Researcher: The target is a CopG family ribbon-helix-helix protein from Pseudomonadota: MHFVAVIDKEPGSAFGIRFPEAPGCFSAADSFEDILPNAVEALALYFEDGEEAEPRGLEAVREEVAQDVAAGAFLMLVPHVPERRRTVRVNLSLDKGLLDTLDEAARMRGMTRSAFVARAAAREIRDPAG

The starting binder is a nanobody: QVQLQESGGGLVQTGGSLRLSCKASGRTADIYFTAWSRQAPGKQREFVASIDRDGTHKYYSGSVKGRFTVSRDNAKETVYLQMNDLKPEDSAVYYCAASDGPSIAVSRTGPGYWGRGTQVTVSS

Where do they meet?

Modeller: CDR3 pairs with the target backbone from Gly24 to Ala28 and reaches the helix spanning Asn38 to Tyr46. Binder aromatics surround target Phe26, while CDR2 covers the target's Asp8 to Arg18 region. Numbering is sequential along each chain, without an antibody scheme. All structures and binding outcomes here are computed rather than measured.

Researcher: What does Ser103Asn do in the binder?

Modeller: Ser103, in CDR3, hydrogen-bonds to target Ser27, Glu41 and the Asn38 backbone. Predicted affinity decreases, so the parent sequence, the best design so far, stays. Of those bonds, asparagine keeps only the one to Ser27, probably fitting less well against the helix.

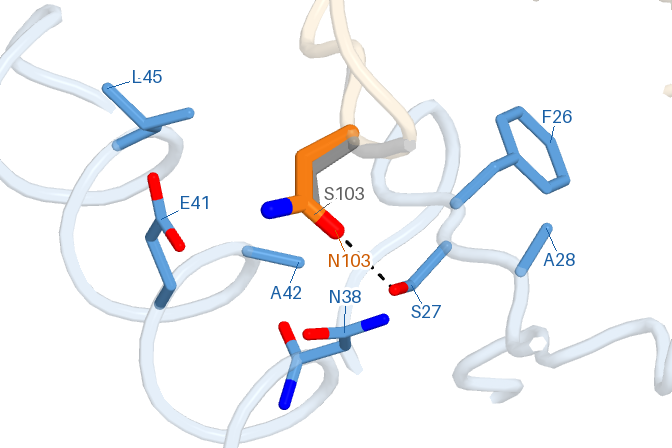
Ser103Asn, with the old side chain gray, the new one orange, and target residues including Ser27, Asn38 and Glu41 blue. In every panel, a dashed line is a polar contact in that particular model; only those that persist from model to model count as bonds in the text.

Researcher: And Pro102Arg + Ile104Phe + Thr109Ser?

Modeller: Pro102 and Ile104 bond through their backbones to the target strand and touch target Asn38 and Phe26, respectively; Thr109 grazes target Asp49. The variant outperforms in silico and becomes the parent sequence. The pose shifts, those bonds persist, and Arg102 forms a salt bridge with target Asp30. That pairing may help, though no substitution is isolated.

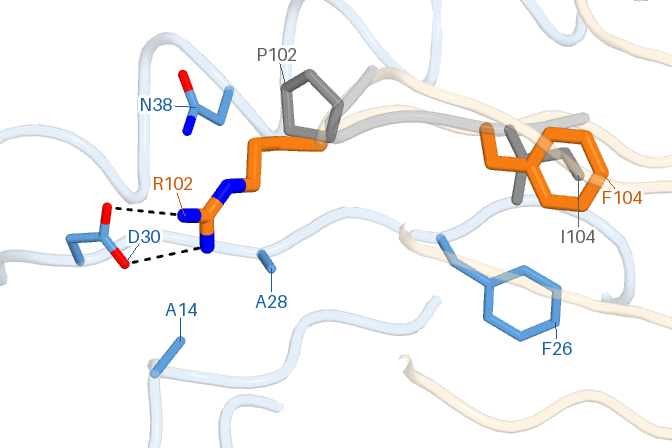
Pro102Arg + Ile104Phe near target Phe26, Ala28 and Asp30.

Researcher: What about Ser103Asn + Val106Leu + Gly112Asp?

Modeller: Ser103 still links strand and helix, Val106 pairs backbones with target Gly24, and Gly112 skims target Arg109. Predicted affinity increases, and all three carry forward. Asn103 again loses two hydrogen bonds and Asp112 has no lasting contact, but Leu106 adds packing against Gly24, and binder Arg108 gains a bond to target Asp49. These gains may offset the asparagine's cost.

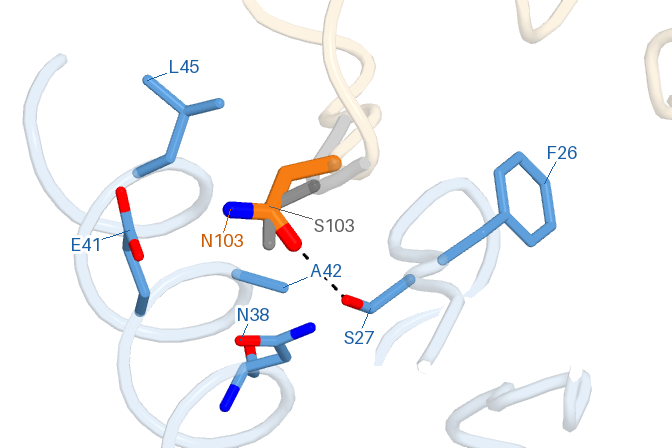
Ser103Asn beside target Ser27, Glu41 and Ala42.

Researcher: How does Tyr32Leu + Thr56Asp + Arg102Gly fare?

Modeller: Tyr32, in CDR1, touches target Ala28; Thr56, in CDR2, meets target Glu10 and Ser13; and Arg102 holds the strand and target Asp30. The set is predicted to be very harmful and is dropped. Their contacts with Ala28, Glu10 and Asp30 vanish, so the damage may be shared.

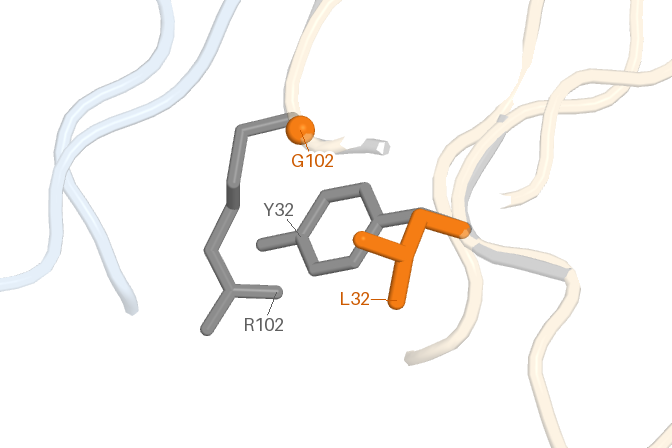
Arg102Gly + Tyr32Leu, with no target residue close enough to draw.

Researcher: And Tyr32Phe + Tyr59Phe + Leu106Ile?

Modeller: Tyr59, in CDR2, hydrogen-bonds to target Asp8 and the Ile17 backbone; the others touch target Ala28 and Gly24. This underperforms in silico and is set aside. Phe32 and Ile106 preserve their contacts, while Phe59 packs but loses both bonds, making its missing hydroxyl the likeliest cause.

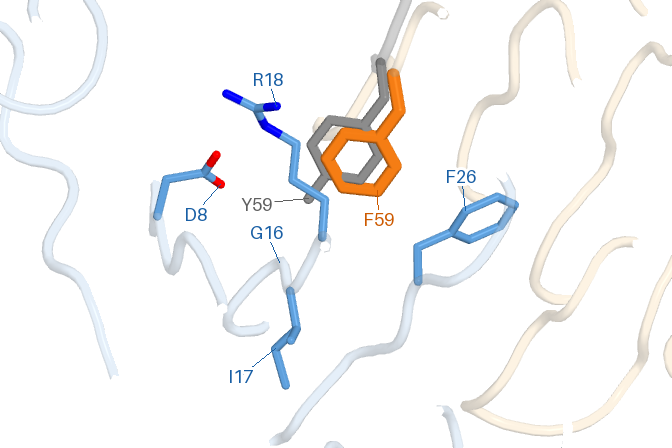
Tyr59Phe among target Asp8, Ile17, Arg18 and Phe26.

Researcher: What about Arg102Ser alone?

Modeller: Arg102 engages target Ser27, Ala28 and Asp30. Serine is expected to reduce affinity, so arginine stays. Only the Ala28 backbone bond survives there, and binder Tyr59 loses target Asp8. Lost packing and charge pairing may both contribute.

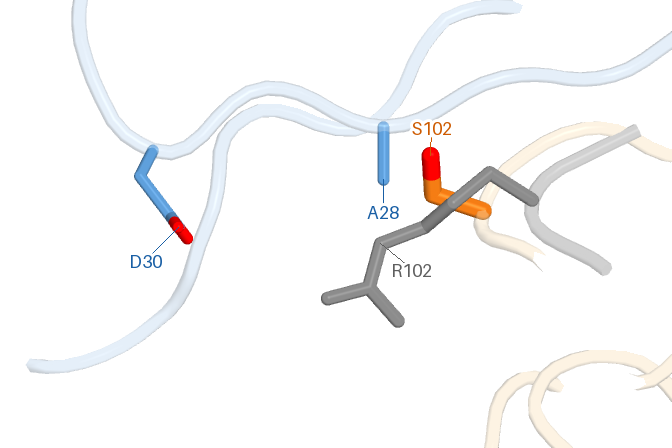
Arg102Ser beside target Ala28 and Asp30.

Researcher: And Tyr32Phe + Arg102Gly + Ser107Thr?

Modeller: Tyr32 and Arg102 meet at target Ala28, while Ser107 contacts target Asp49 and Glu51. Predicted affinity decreases sharply, leaving the parent sequence in place. Phe32 and Thr107 retain those contacts, but Gly102 keeps just the backbone bond to Ala28. Glycine's flexibility may also loosen the loop.

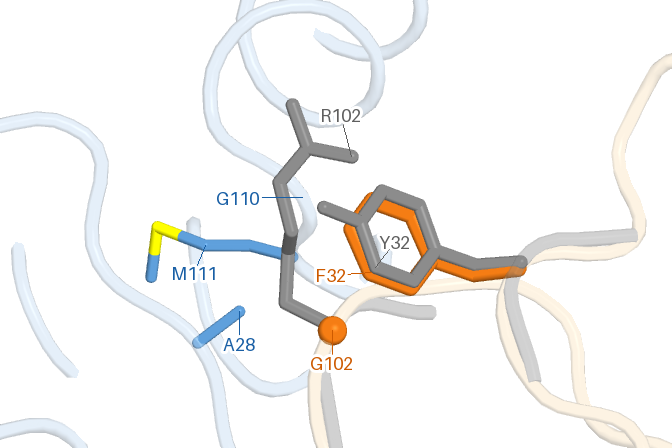
Arg102Gly + Tyr32Phe with target Ala28, Gly110 and Met111.

Researcher: What happens with Phe33Ala?

Modeller: Phe33, in CDR1, rests against target Phe26 and Ser27. Alanine is predicted to be harmful and is not kept. It reaches only Phe26, binder Phe47 loses that residue, and Arg102 loses its salt bridge and a backbone bond. The ring probably supports its neighbours.

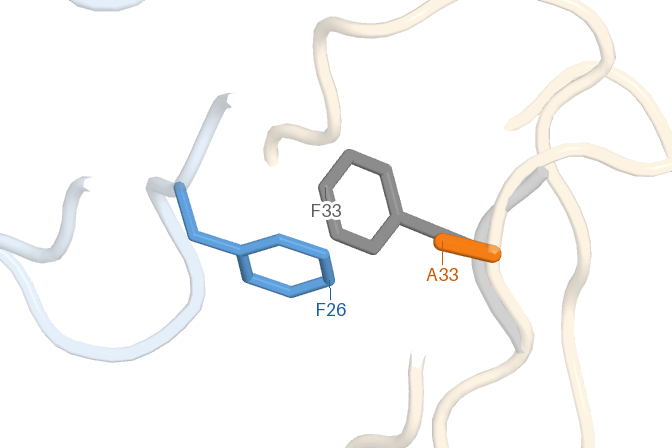
Phe33Ala next to target Phe26.

Researcher: And Phe104Asn?

Modeller: Phe104 lies against target Phe26 and pairs with its backbone. The variant greatly underperforms in silico, so phenylalanine remains. Asn104 only brushes target Phe26 and Leu45, and some bonds to target Asp8 and Asp49 disappear elsewhere. A polar amide seems ill suited to this hydrophobic patch.

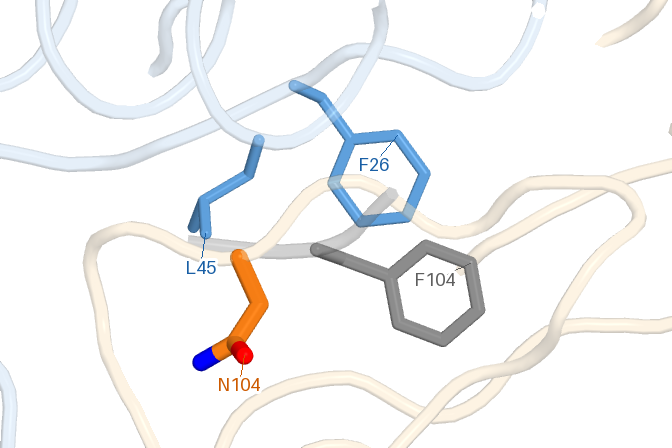
Phe104Asn with target Phe26 and Leu45.

Researcher: How about Phe33Trp?

Modeller: Phe33 covers target Phe26 and Ser27. Tryptophan is expected to enhance affinity and joins the parent sequence. It touches the same residues, so contacts alone do not explain the gain; the larger ring may fill the space better.

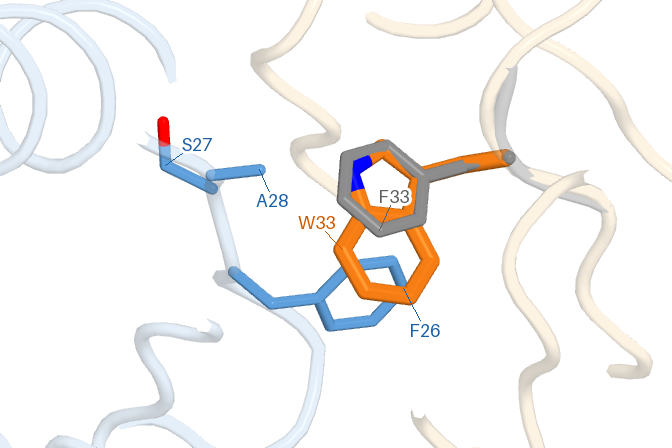
Phe33Trp beside target Phe26, Ser27 and Ala28.

Researcher: What does the round with Tyr59Arg + Phe104Ala + Asp112Arg give?

Modeller: Both aromatics touch target Phe26, Tyr59 also meets target Asp8, Ile17 and Arg18, and Asp112 has no stable partner. Predicted affinity decreases steeply, and nothing is kept. In a shifted pose, Arg59 pairs with Asp8 but approaches the positive Arg18, and both rings' packing on Phe26 is gone. Repulsion and lost burial plausibly combine.

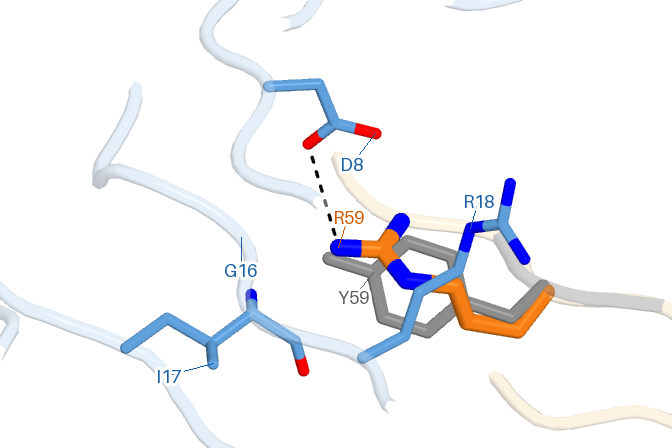
Tyr59Arg near target Asp8 and Arg18.

Researcher: And Arg102Ala + Ser107Asn + Asp112Val?

Modeller: Arg102 holds target Ser27, Ala28 and Asp30, Ser107 bonds to target Asp49, and Asp112 is free. The set is predicted to be harmless but no improvement, so the parent sequence stands. Ala102 still packs against Ala28, unlike serine or glycine, and Asn107 bonds to the target's Leu45 and Tyr46 backbones. The salt bridge appears either dispensable or compensated for.

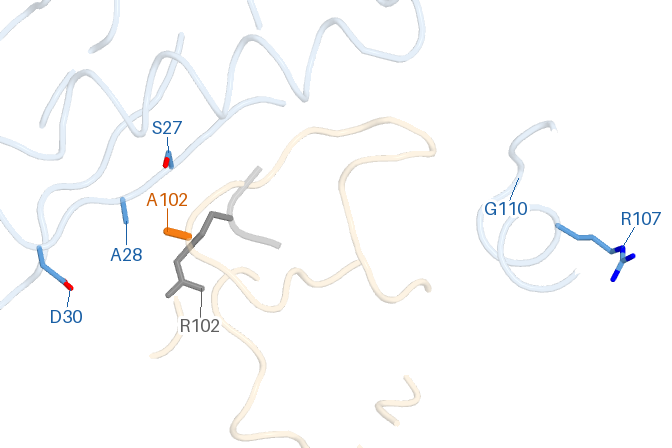
Arg102Ala with target Ser27, Ala28 and Asp30.

Researcher: What about Ser50Pro + Gly110Arg + Pro111Ile?

Modeller: Ser50 touches target Phe26, Gly110 grazes target Leu45 and Asp49, and Pro111 makes no consistent contact. This underperforms in silico and is discarded. Arg110 gains a salt bridge to target Glu48, but binder Tyr59, Arg102 and Leu106 each lose a contact. Adding and removing prolines may distort the backbone.

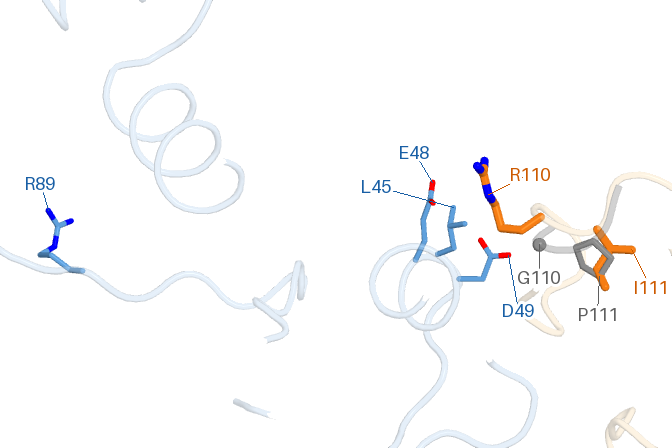
Gly110Arg + Pro111Ile near target Leu45, Glu48 and Asp49.

Researcher: What does Asn103Thr do?

Modeller: Asn103 hydrogen-bonds to target Ser27 and touches target Ala42. Threonine performs about equally in silico, so the parent sequence keeps asparagine. This small polar side chain makes the same contacts, which probably explains the tie.

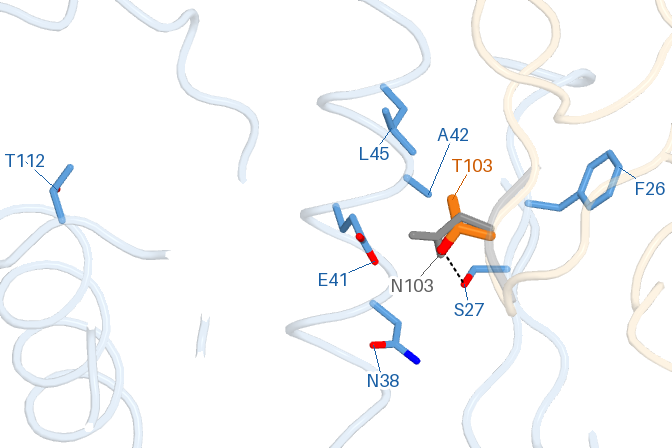
Asn103Thr beside target Ser27, Glu41 and Ala42.

Researcher: And His57Phe + Gly101Tyr + Gly110Pro?

Modeller: His57, in CDR2, hydrogen-bonds to target Asp8 and the Ala14 backbone; the glycines make little or no contact. The combination is expected to reduce affinity greatly and is dropped. Phe57 packs more widely but loses both bonds, while Tyr101 gains one to target Glu41. Lost polar contacts or a strained CDR3 could be responsible.

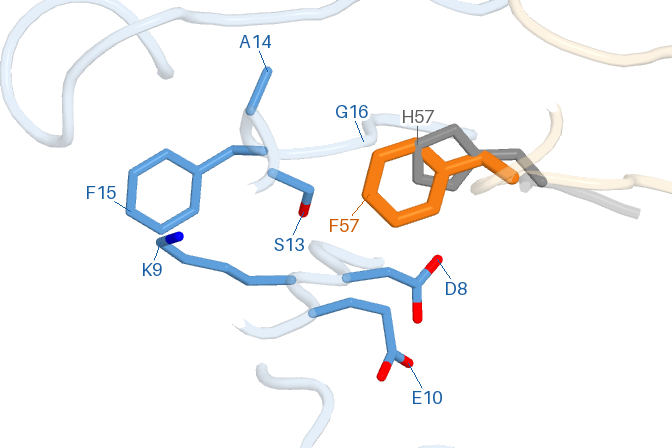
His57Phe among target Asp8, Ala14 and Gly16.

Researcher: How does Trp33Ser + Tyr59Lys + Ser107Asp fare?

Modeller: Trp33 and Tyr59 flank target Phe26, and Ser107 sits by target Asp49 and Glu51. The set is predicted to be severely harmful and is not adopted. No reliable pose emerges, so lost aromatic packing and like-charge repulsion are only guesses at the cause.

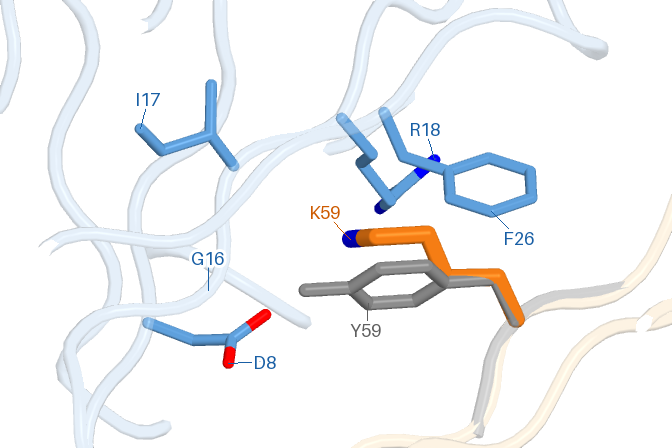
Tyr59Lys laid onto the earlier pose, near target Asp8, Arg18 and Phe26.

Researcher: And Asp30Arg + Phe104Asn + Ala105Trp?

Modeller: Binder Asp30 has no regular partner, Phe104 meets target Phe26, and Ala105 touches target Leu45 and Tyr46. Predicted affinity decreases greatly, so the parent sequence stays. The new residues keep the same partners, leaving the drop unexplained by contacts. Asn104 is suspect from its earlier round, and tryptophan may crowd the helix.

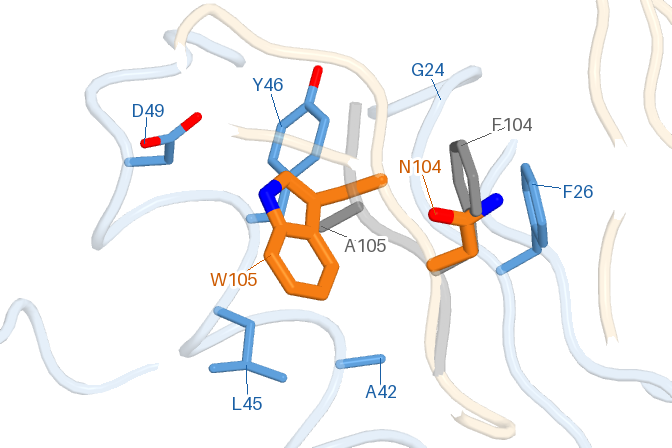
Ala105Trp + Phe104Asn near target Phe26, Leu45 and Tyr46.

Researcher: What about Asp30Pro?

Modeller: This CDR1 aspartate makes no sustained target contact. Predicted affinity is essentially unchanged, and aspartate stays. Proline also lacks a partner, while binder Ser107 trades target Asp49 and Glu51 for Leu45 and Glu48, apparently an even exchange.

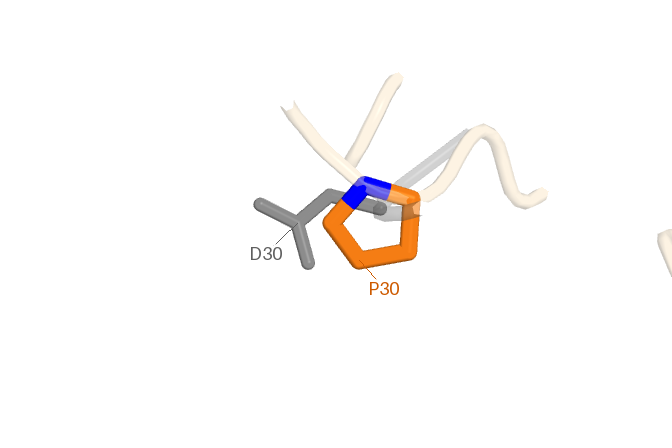
Asp30Pro, with no target residue close enough to draw.

Researcher: Which design is best overall?

Modeller: Phe33Trp + Pro102Arg + Ser103Asn + Ile104Phe + Val106Leu + Thr109Ser + Gly112Asp far outperforms the start in silico, with a confidently predicted interface: QVQLQESGGGLVQTGGSLRLSCKASGRTADIYWTAWSRQAPGKQREFVASIDRDGTHKYYSGSVKGRFTVSRDNAKETVYLQMNDLKPEDSAVYYCAASDGRNFALSRSGPDYWGRGTQVTVSS

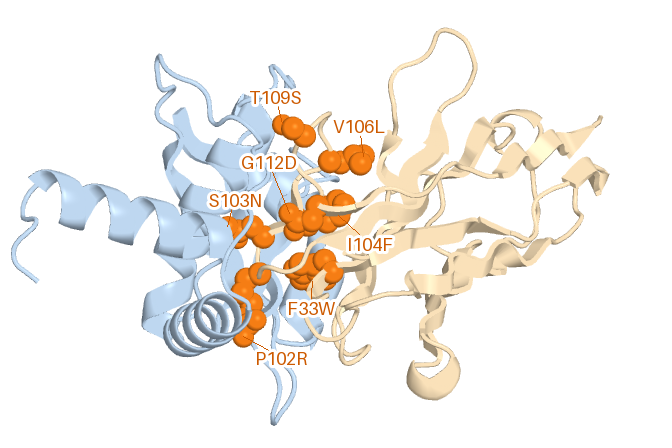
The final complex, with the target pale blue, the binder pale orange and the changed side chains as orange spheres.

Researcher: What does this target want from a binder?

Modeller: The predictions favor aromatics around target Phe26: binder Trp33, Phe104 and Tyr59. They favor hydrogen-bonding rings, His57 and Tyr59, toward target Asp8, and a CDR3 backbone paired with the target at binder positions 102, 104 and 106. Arginine suits 102, although alanine is tolerated in one combination. Position 103 takes a small polar residue, with serine ahead of asparagine when compared alone. The predictions disfavor shrinking the aromatics, asparagine at 104, serine at 102, and combinations placing glycine at 102 or a positive charge at 59.